The target is a carboxypeptidase regulatory-like domain-containing protein from Chitinophagaceae.

Target sequence: MRNILFALFSAILTFSACSSAKKSQSAEIQQGISGEITEIKGNQMPKVGVPPATPKPVSTTLYVYEPTHISQVKSLETGAPLYTAINRKLVASVVSDSLGRYSVALPTGTYSVFVKKGDYFFANMFDTQNNIQLVTVDSGKVTPMNILINSGASY

Starting minibinder sequence: MFDYYRIMALKNGDKIEYKIKVKYKGKTITFKFKSEEEYEKYKKANQNAEGYYLLYEFLLEKLQ

The predicted pose of the binder on its target:
Amino acid sequence: MRNILFALFSAILTFSACSSAKKSQSAEIQQGISGEITEIKGNQMPKVGVPPATPKPVSTTLYVYEPTHISQVKSLETGAPLYTAINRKLVASVVSDSLGRYSVALPTGTYSVFVKKGDYFFANMFDTQNNIQLVTVDSGKVTPMNILINSGASY
Amino acid sequence: MFDYYRIMALKNGDKIEYKIKVKYKGKTITFKFKSEEEYEKYKKANQNAEGYYLLYEFLLEKLQ
């Protein structure tokens, strides 16, 4: 009873055995990906000898898609890491918390990861086969996956 | 700040070229990394705030 209440209700701090649905933003997972999403903000001009503003955590949506090739997205402009459409199957999504933290449980496999930036999808890493921002999830493991949003404020 | 940058590993025949494409003030320029080791360094740096400082300085040196 009390432990169930902890597990289920701990609505505040949940650790129910089957924290199914939802839920808490940084829930412990046994298999999937987790990490921090940060963003470079501001309009400071790059200048030698002047350190850049430190990237800040951001609460935004992280999207997990089936492996996605560059030919399967619609880019905002050629070469930009911003996309208006992803023509693959969405597998999962999660919203990062106020410290930019996220976790999402996933089956084993390989996925493409995007994050929401304004009205667009963002991803800026490509492999040798032009697949976008791949991550591999192995059995019983949580793969760390931090994302730094580096598209300037002027979009 | 930079408009954007994109870190890439591109296969060219039997070789892999490691590059970074940068857009700043309407201009787009591509630089090659010296090695896979350097590419991995900056790919890793592109994942957190502390590493970003290293990448930022790298780009500034190349853009001078």
């Amino acid at each position: 009873m009390r432990n169930i209440l902890f597990a289920l209700f701990s609505a505040i701090l949940t650790f129910s055995a089957c924290s199914s649905a939802k839920k808490s933003q940084s829930a412990e997972i046994q298999q999937g990906i987790s990490g921090e999403i940060t963003e470079i903000k501001g309009n400071q001009m790059p200048k030698v000898g002047v350190p850049p503003a430190t990237p800040k955590p951001v609460s935004t949506t992280l999207y997990v898609y089936e492996p996605t090739h560059i030919s399967q997205v619609k880019s905002l402009e050629t070469g930009a890491p911003l996309y208006t459409a992803i023509n693959r199957k969405l597998v999962a999504s999660v919203v990062s918390d106020s410290l930019g933290r996220y976790s999402v449980a996933l089956p084993t496999g390989t996925y493409s990861v995007f994050v929401k930036k304004g009205d667009y999808f963002f991803a800026n890493m490509f492999d040798t086969q032009n697949n976008i921002q791949l991550v591999t999830v192995d059995s019983g493991k949580v793969t760390p996956m931090n994302i730094l949003i580096n598209s300037g404020a002027s979009y | 700040m930079f408009d954007y940058y994109r870190i890439m590993a591109l296969k060219n025949g039997d070789k892999i070229e490691y590059k970074i494409k940068v857009k700043y003030k309407g201009k787009t320029i591509t630089f090659k990394f010296k090695s896979e080791e350097e590419y991995e360094k900056y790919k890793k740096a592109n994942q957190n705030a502390e590493g970003y400082y290293l990448l930022y300085e790298f780009l500034l040196e190349k853009l001078q």

All structures and binding effects described here are computed predictions, not measurements.

## Mutant 1

Ile7→Met/Lys21→Leu/Gly51→Glu is predicted to impair binding relative to the starting design, which remains the incumbent. Of these binder residues, only Ile7, in the first strand, engages the target, through a backbone hydrogen bond with Asn124 and packing against Met125. The mutant cannot be placed reliably, leaving the cause open.

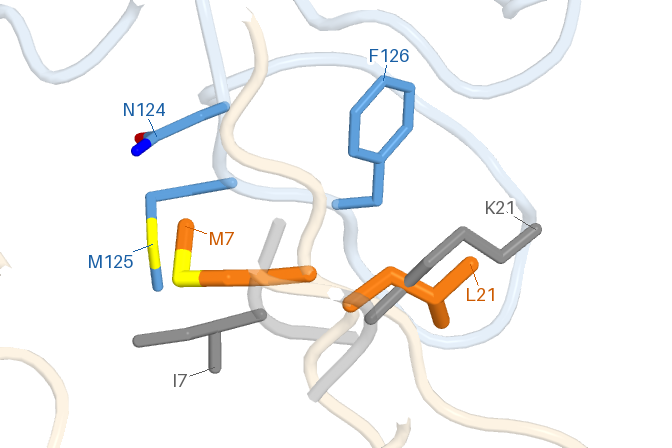
Ile7→Met/Lys21→Leu overlaid on the earlier pose near target Asn124, Met125 and Phe126, with old side chains gray, new ones orange and target residues blue. Only one of the repeated predictions is pictured each time, with dashes for its possible hydrogen bonds; the discussion ignores those that don't recur across predictions.

## Mutant 2

Arg6→Met/Glu50→Pro/Leu60→Lys scores about level with the incumbent and is not kept. Originally, Arg6 rests on target Asn124 and Phe126, Leu60 in the second helix meets target Pro46 and Lys47, and Glu50 has no consistent partner. The mutant's pose is uncertain, so the tie says little about tolerance at these sites.

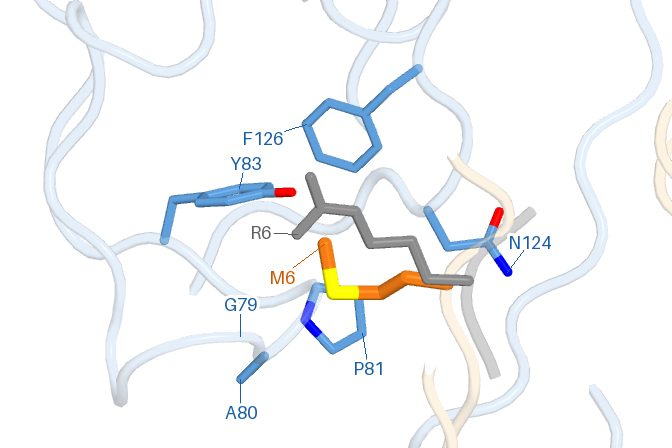
Arg6→Met near target Pro81, Asn124 and Phe126.

## Mutant 3

Asp3→Thr/Tyr5→Glu/Ala9→Asn is inferior by the score and is dropped. In this stretch of the first strand, Asp3 and Ala9 only graze the target, whereas Tyr5 packs against target Asn150 and hydrogen-bonds to it through the backbone. Losing the ring may matter, but no dependable pose is available to show it.

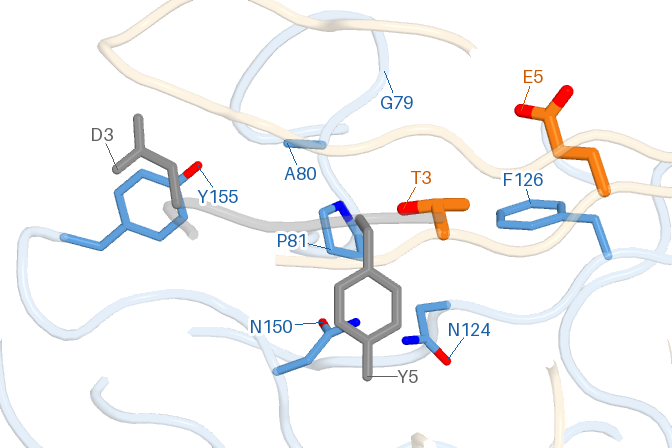
Asp3→Thr/Tyr5→Glu overlaid on the earlier pose near target Asn124, Asn150 and Tyr155.

## Mutant 4

For Phe2→Met/Ala9→Leu/Tyr39→Asp the predicted effect is negative, and the incumbent stands. The mutations remove one aromatic ring lying on target Pro46 (Phe2) and another brushing target Phe126 (Tyr39). Without a trustworthy pose, none can be singled out.

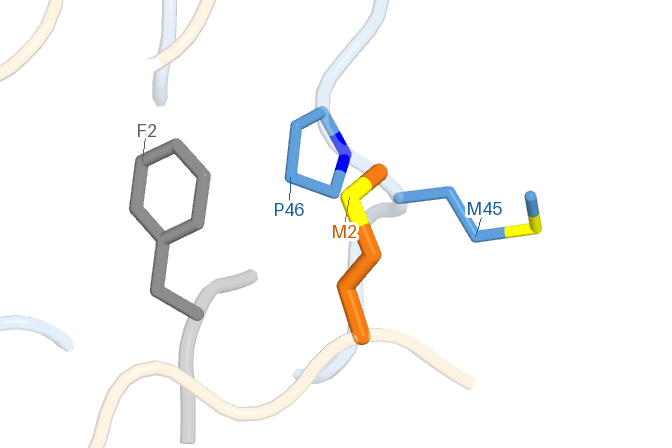
Phe2→Met overlaid on the earlier pose near target Met45 and Pro46.

## Mutant 5

Ala9→Pro is predicted to improve binding greatly and becomes the incumbent. Alanine only skims the target's Phe126–Thr128 loop, whereas proline packs against Thr128. Binder Met8 gains contact with target Phe126, and binder Asn46 with target Met125, although binder Met1 loses contacts. The rigid ring plausibly holds the strand in a shape that fits this loop.

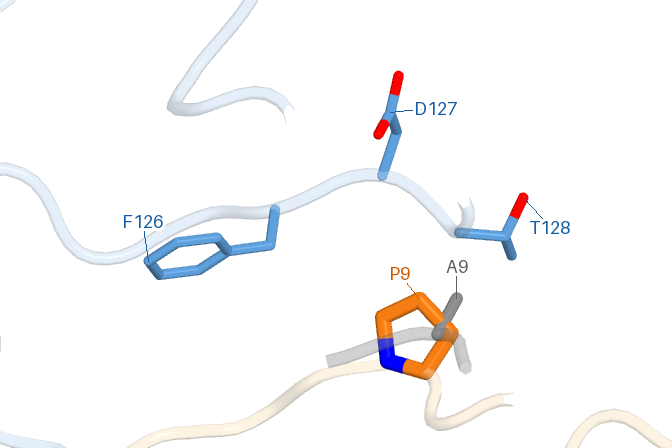
Ala9→Pro beside target Phe126, Asp127 and Thr128.

## Mutant 6

Ile7→Met/Lys11→His/Lys25→Ser scores above the incumbent and replaces it. Lys11 merely brushes target Gln129, while His11, whose ring can donate or accept hydrogen bonds, bonds to target Asn130 and the Thr128 backbone. Position 7 remains marginal, and loop position 25 stays off the interface. Histidine is the likeliest contributor, though it is not tested alone.

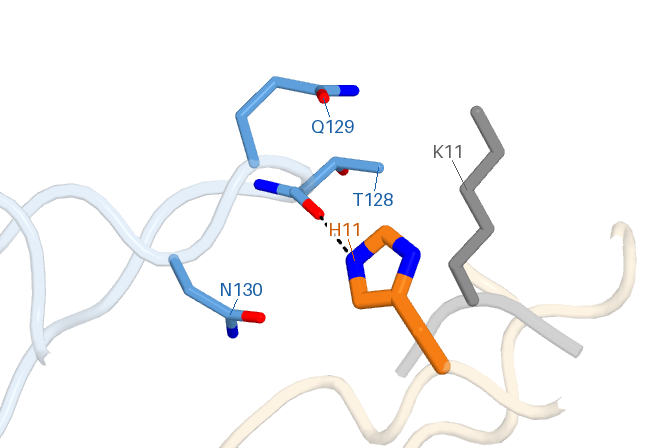
Lys11→His beside target Thr128, Gln129 and Asn130.

## Mutant 7

Ala45→Leu is predicted to destabilize the complex markedly and is rejected. Ala45, in the first helix, lightly touches target Leu148, but leucine finds no lasting partner. Binder Lys21, Tyr39 and Asn46 lose hydrogen bonds to the target backbone, suggesting that the extra bulk disturbs how the binder sits.

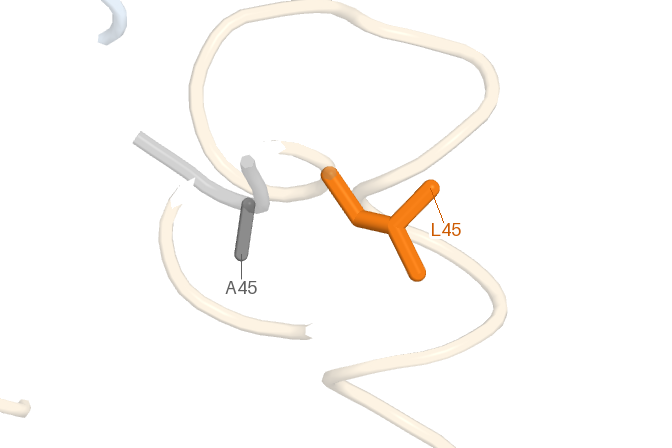
Ala45→Leu, with the old binder overlaid on the new pose and no target residue near enough to draw.

## Mutant 8

Met7→Leu/Lys43→Val scores far below the incumbent and is discarded. Met7 contacts the target only lightly, but Lys43, in the first helix, lies along target Met125 and hydrogen-bonds to the Phe126 backbone. Valine lacks both the reach and the amine, a possible explanation that the uncertain pose cannot confirm.

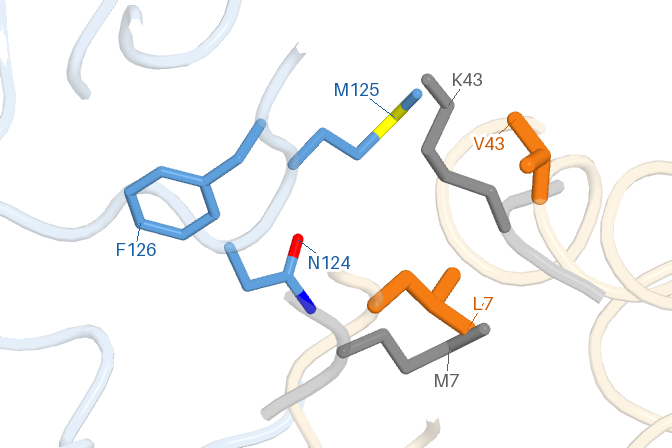
Met7→Leu/Lys43→Val near target Asn124, Met125 and Phe126.

## Mutant 9

The predicted effect of Ile16→Val is negative, so isoleucine stays. The shorter side chain gives up a glancing contact between the second strand and target Thr128. Hydrogen bonds from binder Pro9 to target Asn130 and from binder Asn46 to target Asn150 also vanish, so the cost may be indirect.

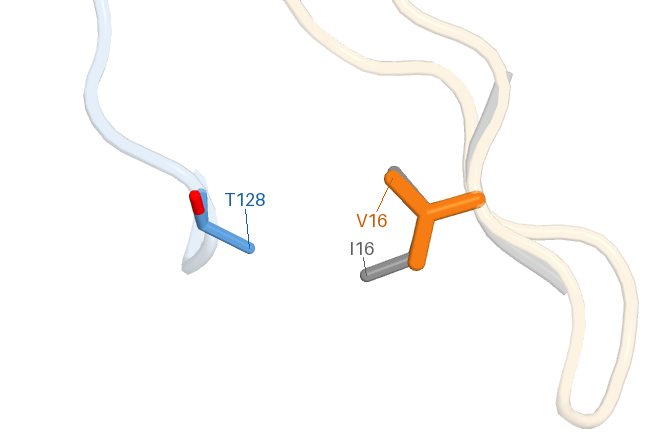
Ile16→Val near target Thr128.

## Mutant 10

Pro9→Ala/Ser25→Lys is far inferior by the score, and neither reversion is kept. Position 9 loses its packing on target Thr128 and its backbone hydrogen bond to Asn130, while neighboring Met8 leaves target Ile70 and Phe126. Position 25 remains out of contact. Together with mutant 5, this points to the loss of proline.

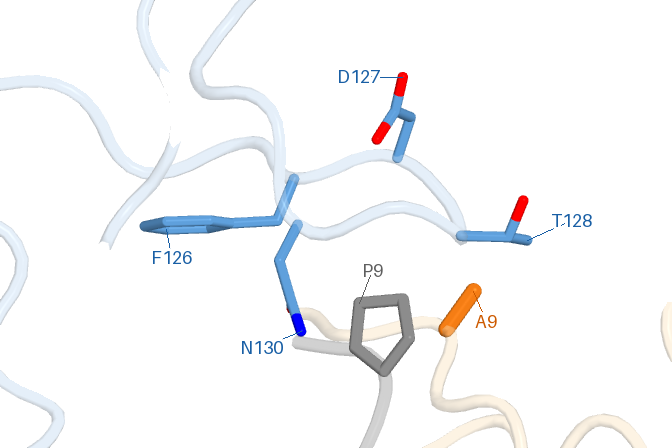
Pro9→Ala beside target Phe126, Thr128 and Asn130.

## Mutant 11

Arg6→Gln/Met8→Phe/Tyr53→Lys is predicted to impair binding severely and is set aside. Gln6 still meets target Phe126 but lacks arginine's hydrogen bond to the Ala80 backbone. Phe8 keeps Phe126 but misses target Ile70 and Asn130, which flexible methionine reaches. Lys53 retains target Pro52 but loses Pro55. Any of these losses could contribute.

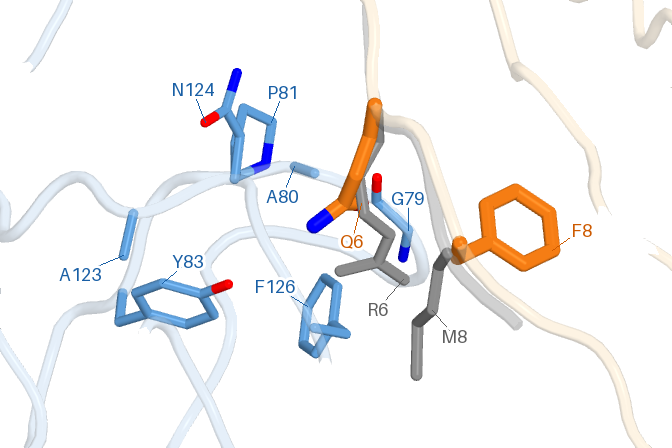
Arg6→Gln/Met8→Phe near target Ala80, Pro81 and Phe126.

## Mutant 12

Met1→Phe/Tyr24→Glu scores well below the incumbent, which is retained. Position 1 moves from target Asn43 to Met45, and Glu24 abandons the packing of Tyr24 on Met45, a nonpolar side chain ill suited to a carboxylate. The binder shifts, losing the backbone hydrogen bonds of Asp3 to target Gly152 and Tyr5 to target Asn124.

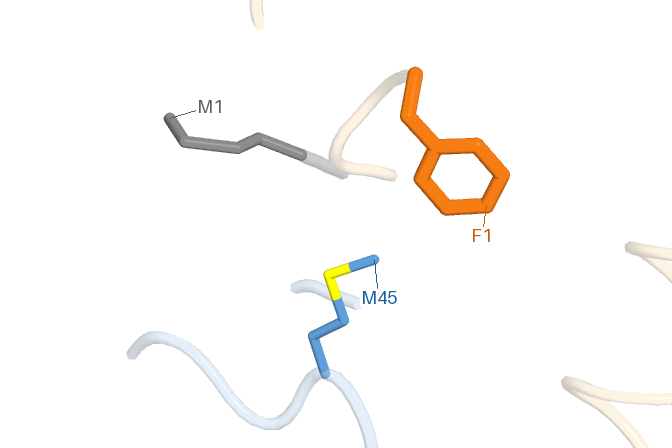
Met1→Phe near target Met45, with the old binder overlaid on the new pose.

## Mutant 13

Tyr52→Phe has a strongly negative predicted effect and is not adopted. This second-helix ring stays on target Ile40 but trades Pro52 for Leu148, and binder Lys21, Tyr39 and Lys43 lose hydrogen bonds to the target backbone. The deleted hydroxyl has no evident bonding partner on the target, so the local contacts do not explain so large a penalty.

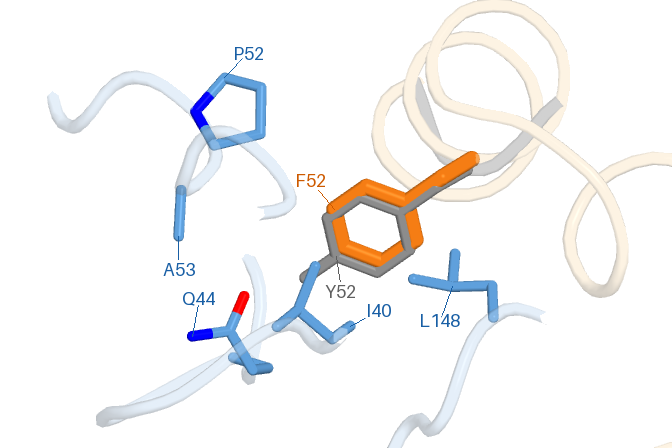
Tyr52→Phe among target Ile40, Pro52 and Leu148.

## Mutant 14

Tyr56→Phe/Leu63→Phe is predicted to stabilize the complex and becomes the incumbent. Phe56 stays against target Pro46 and Pro52, despite forfeiting the tyrosine's hydrogen bonds to the Lys47 and Val50 backbone. Phe63 covers target Met45 and Pro46, as leucine does. Nonpolar rings may suit this proline-rich loop, but the gain cannot be assigned to either mutation.

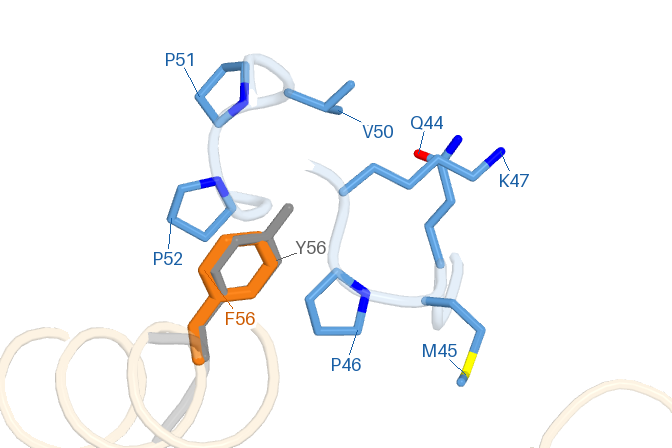
Tyr56→Phe against target Pro46, Lys47, Val50 and Pro52.

## Mutant 15

Phe2→Val is much inferior by the score, so phenylalanine stays. In the incumbent, Phe2 nestles among target Leu76, Leu82, Tyr120 and Ala153, whereas valine only grazes Gln44 and Met45. This hydrophobic site appears to need a large side chain.

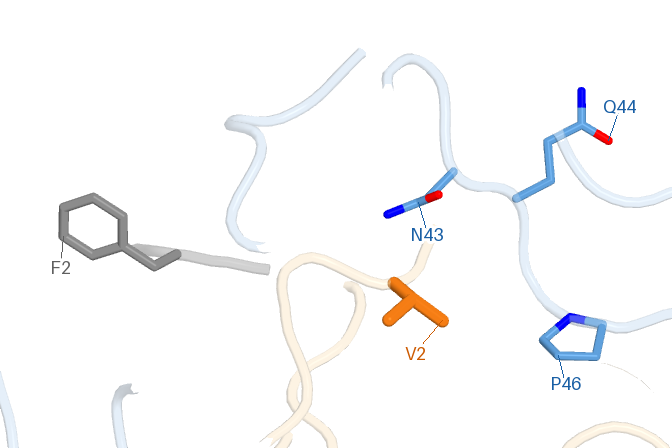
Phe2→Val near target Asn43, Gln44 and Pro46, with the old binder overlaid on the new pose.

## Mutant 16

Tyr4→Leu/Leu60→Val is predicted to destabilize the complex substantially and is dropped. Tyr4 hydrogen-bonds to target Glu77 and lies across Gly79–Pro81 and Ser151, while Leu60 covers target Pro46–Val48. Both replacements are smaller, and leucine cannot supply the hydroxyl, but the mutant's placement is too uncertain to show what is lost.

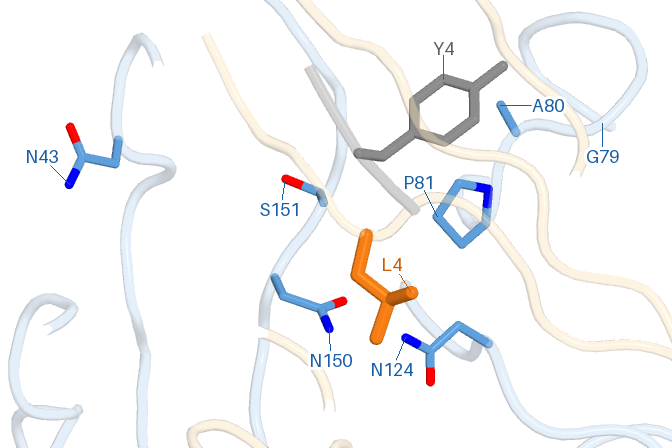
Tyr4→Leu near target Gly79, Ala80, Pro81 and Ser151.

## Mutant 17

Asp3→Glu/Arg6→Leu scores far below the incumbent and is not carried forward. Glu3 loses the backbone hydrogen bonds that Asp3 makes with target Asn43 and Gly152. Leu6 packs against more of the target but cannot reproduce arginine's hydrogen bond to the Gly79 backbone. Binder Met7 gains backbone bonds to target Asn124 and Phe126 as Tyr5 loses its bond to Asn124, suggesting an unfavorable repositioning of the strand.

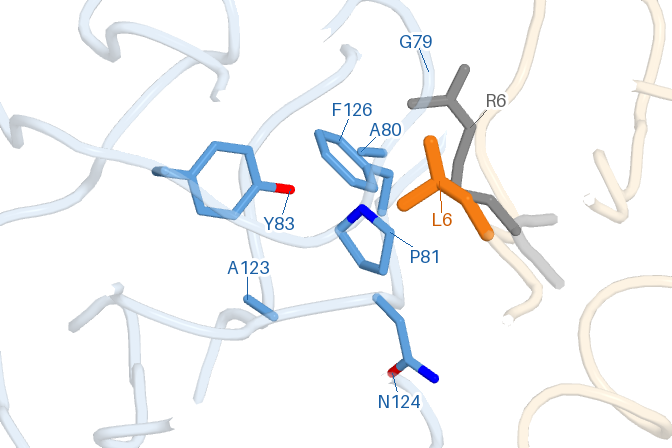
Arg6→Leu near target Gly79, Pro81, Asn124 and Phe126.

## Mutant 18

Met8→Val/His11→Gln/Ala45→Phe is predicted to impair binding sharply, leaving the incumbent in place. It alters Met8, which packs on target Ile70, Phe126 and Asn130, and His11, which bonds to target Thr128 and Asn130. It also enlarges position 45, where leucine alone scores poorly. No reliable pose emerges to separate these effects.

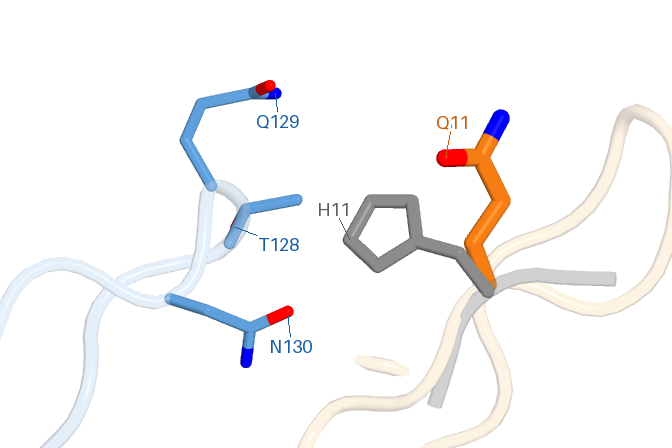
His11→Gln overlaid on the earlier pose near target Thr128, Gln129 and Asn130.

## Final design

The best design is mutant 14, which carries Ile7→Met/Ala9→Pro/Lys11→His/Lys25→Ser/Tyr56→Phe/Leu63→Phe. It scores far above the start, and its interface is predicted with confidence.

Final sequence: MFDYYRMMPLHNGDKIEYKIKVKYSGKTITFKFKSEEEYEKYKKANQNAEGYYLLFEFLLEKFQ

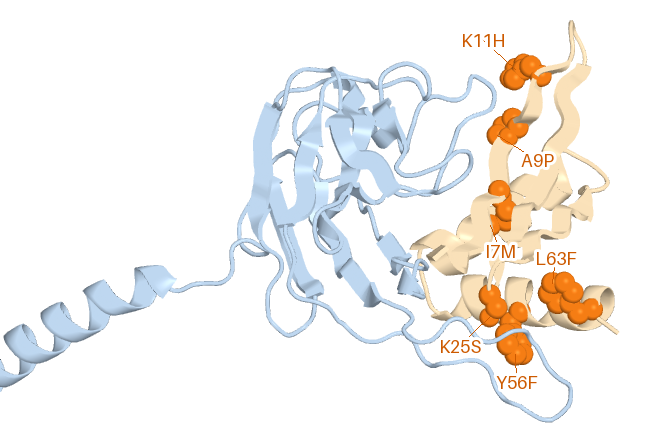
The final complex, with the target pale blue, the binder pale orange and side chains that differ from the start as orange spheres.

The predictions favor a first strand held by backbone hydrogen bonds to target Asn43, Asn124, Gly152 and Ser154. Along it, single mutations support a large hydrophobic ring at position 2, facing target Leu76, Leu82 and Tyr120, and proline at 9, against target Thr128. Combined mutations suggest, less directly, tyrosine at 4 for target Glu77, a long hydrogen-bond donor at 6, flexible methionine at 8 and histidine at 11 for the target's Thr128–Asn130 loop.

In the first helix, the favored design keeps position 45 small and uses Tyr39, Lys43 and Asn46 to hydrogen-bond with the backbone of target Asn124 and Phe126. The second helix presents aromatic and nonpolar side chains at 52, 53, 56, 60 and 63 to target Ile40 and the proline-rich Met45–Pro55 loop. Phenylalanine is accommodated at 56 and 63, but tyrosine is preferred at 52.

The predictions disfavor shrinking Phe2 or Ile16, returning Pro9 to alanine, enlarging Ala45 and removing the Tyr52 hydroxyl. Several of these changes disrupt hydrogen bonds elsewhere in the modelled interface, so even a residue with little target contact can be costly to alter.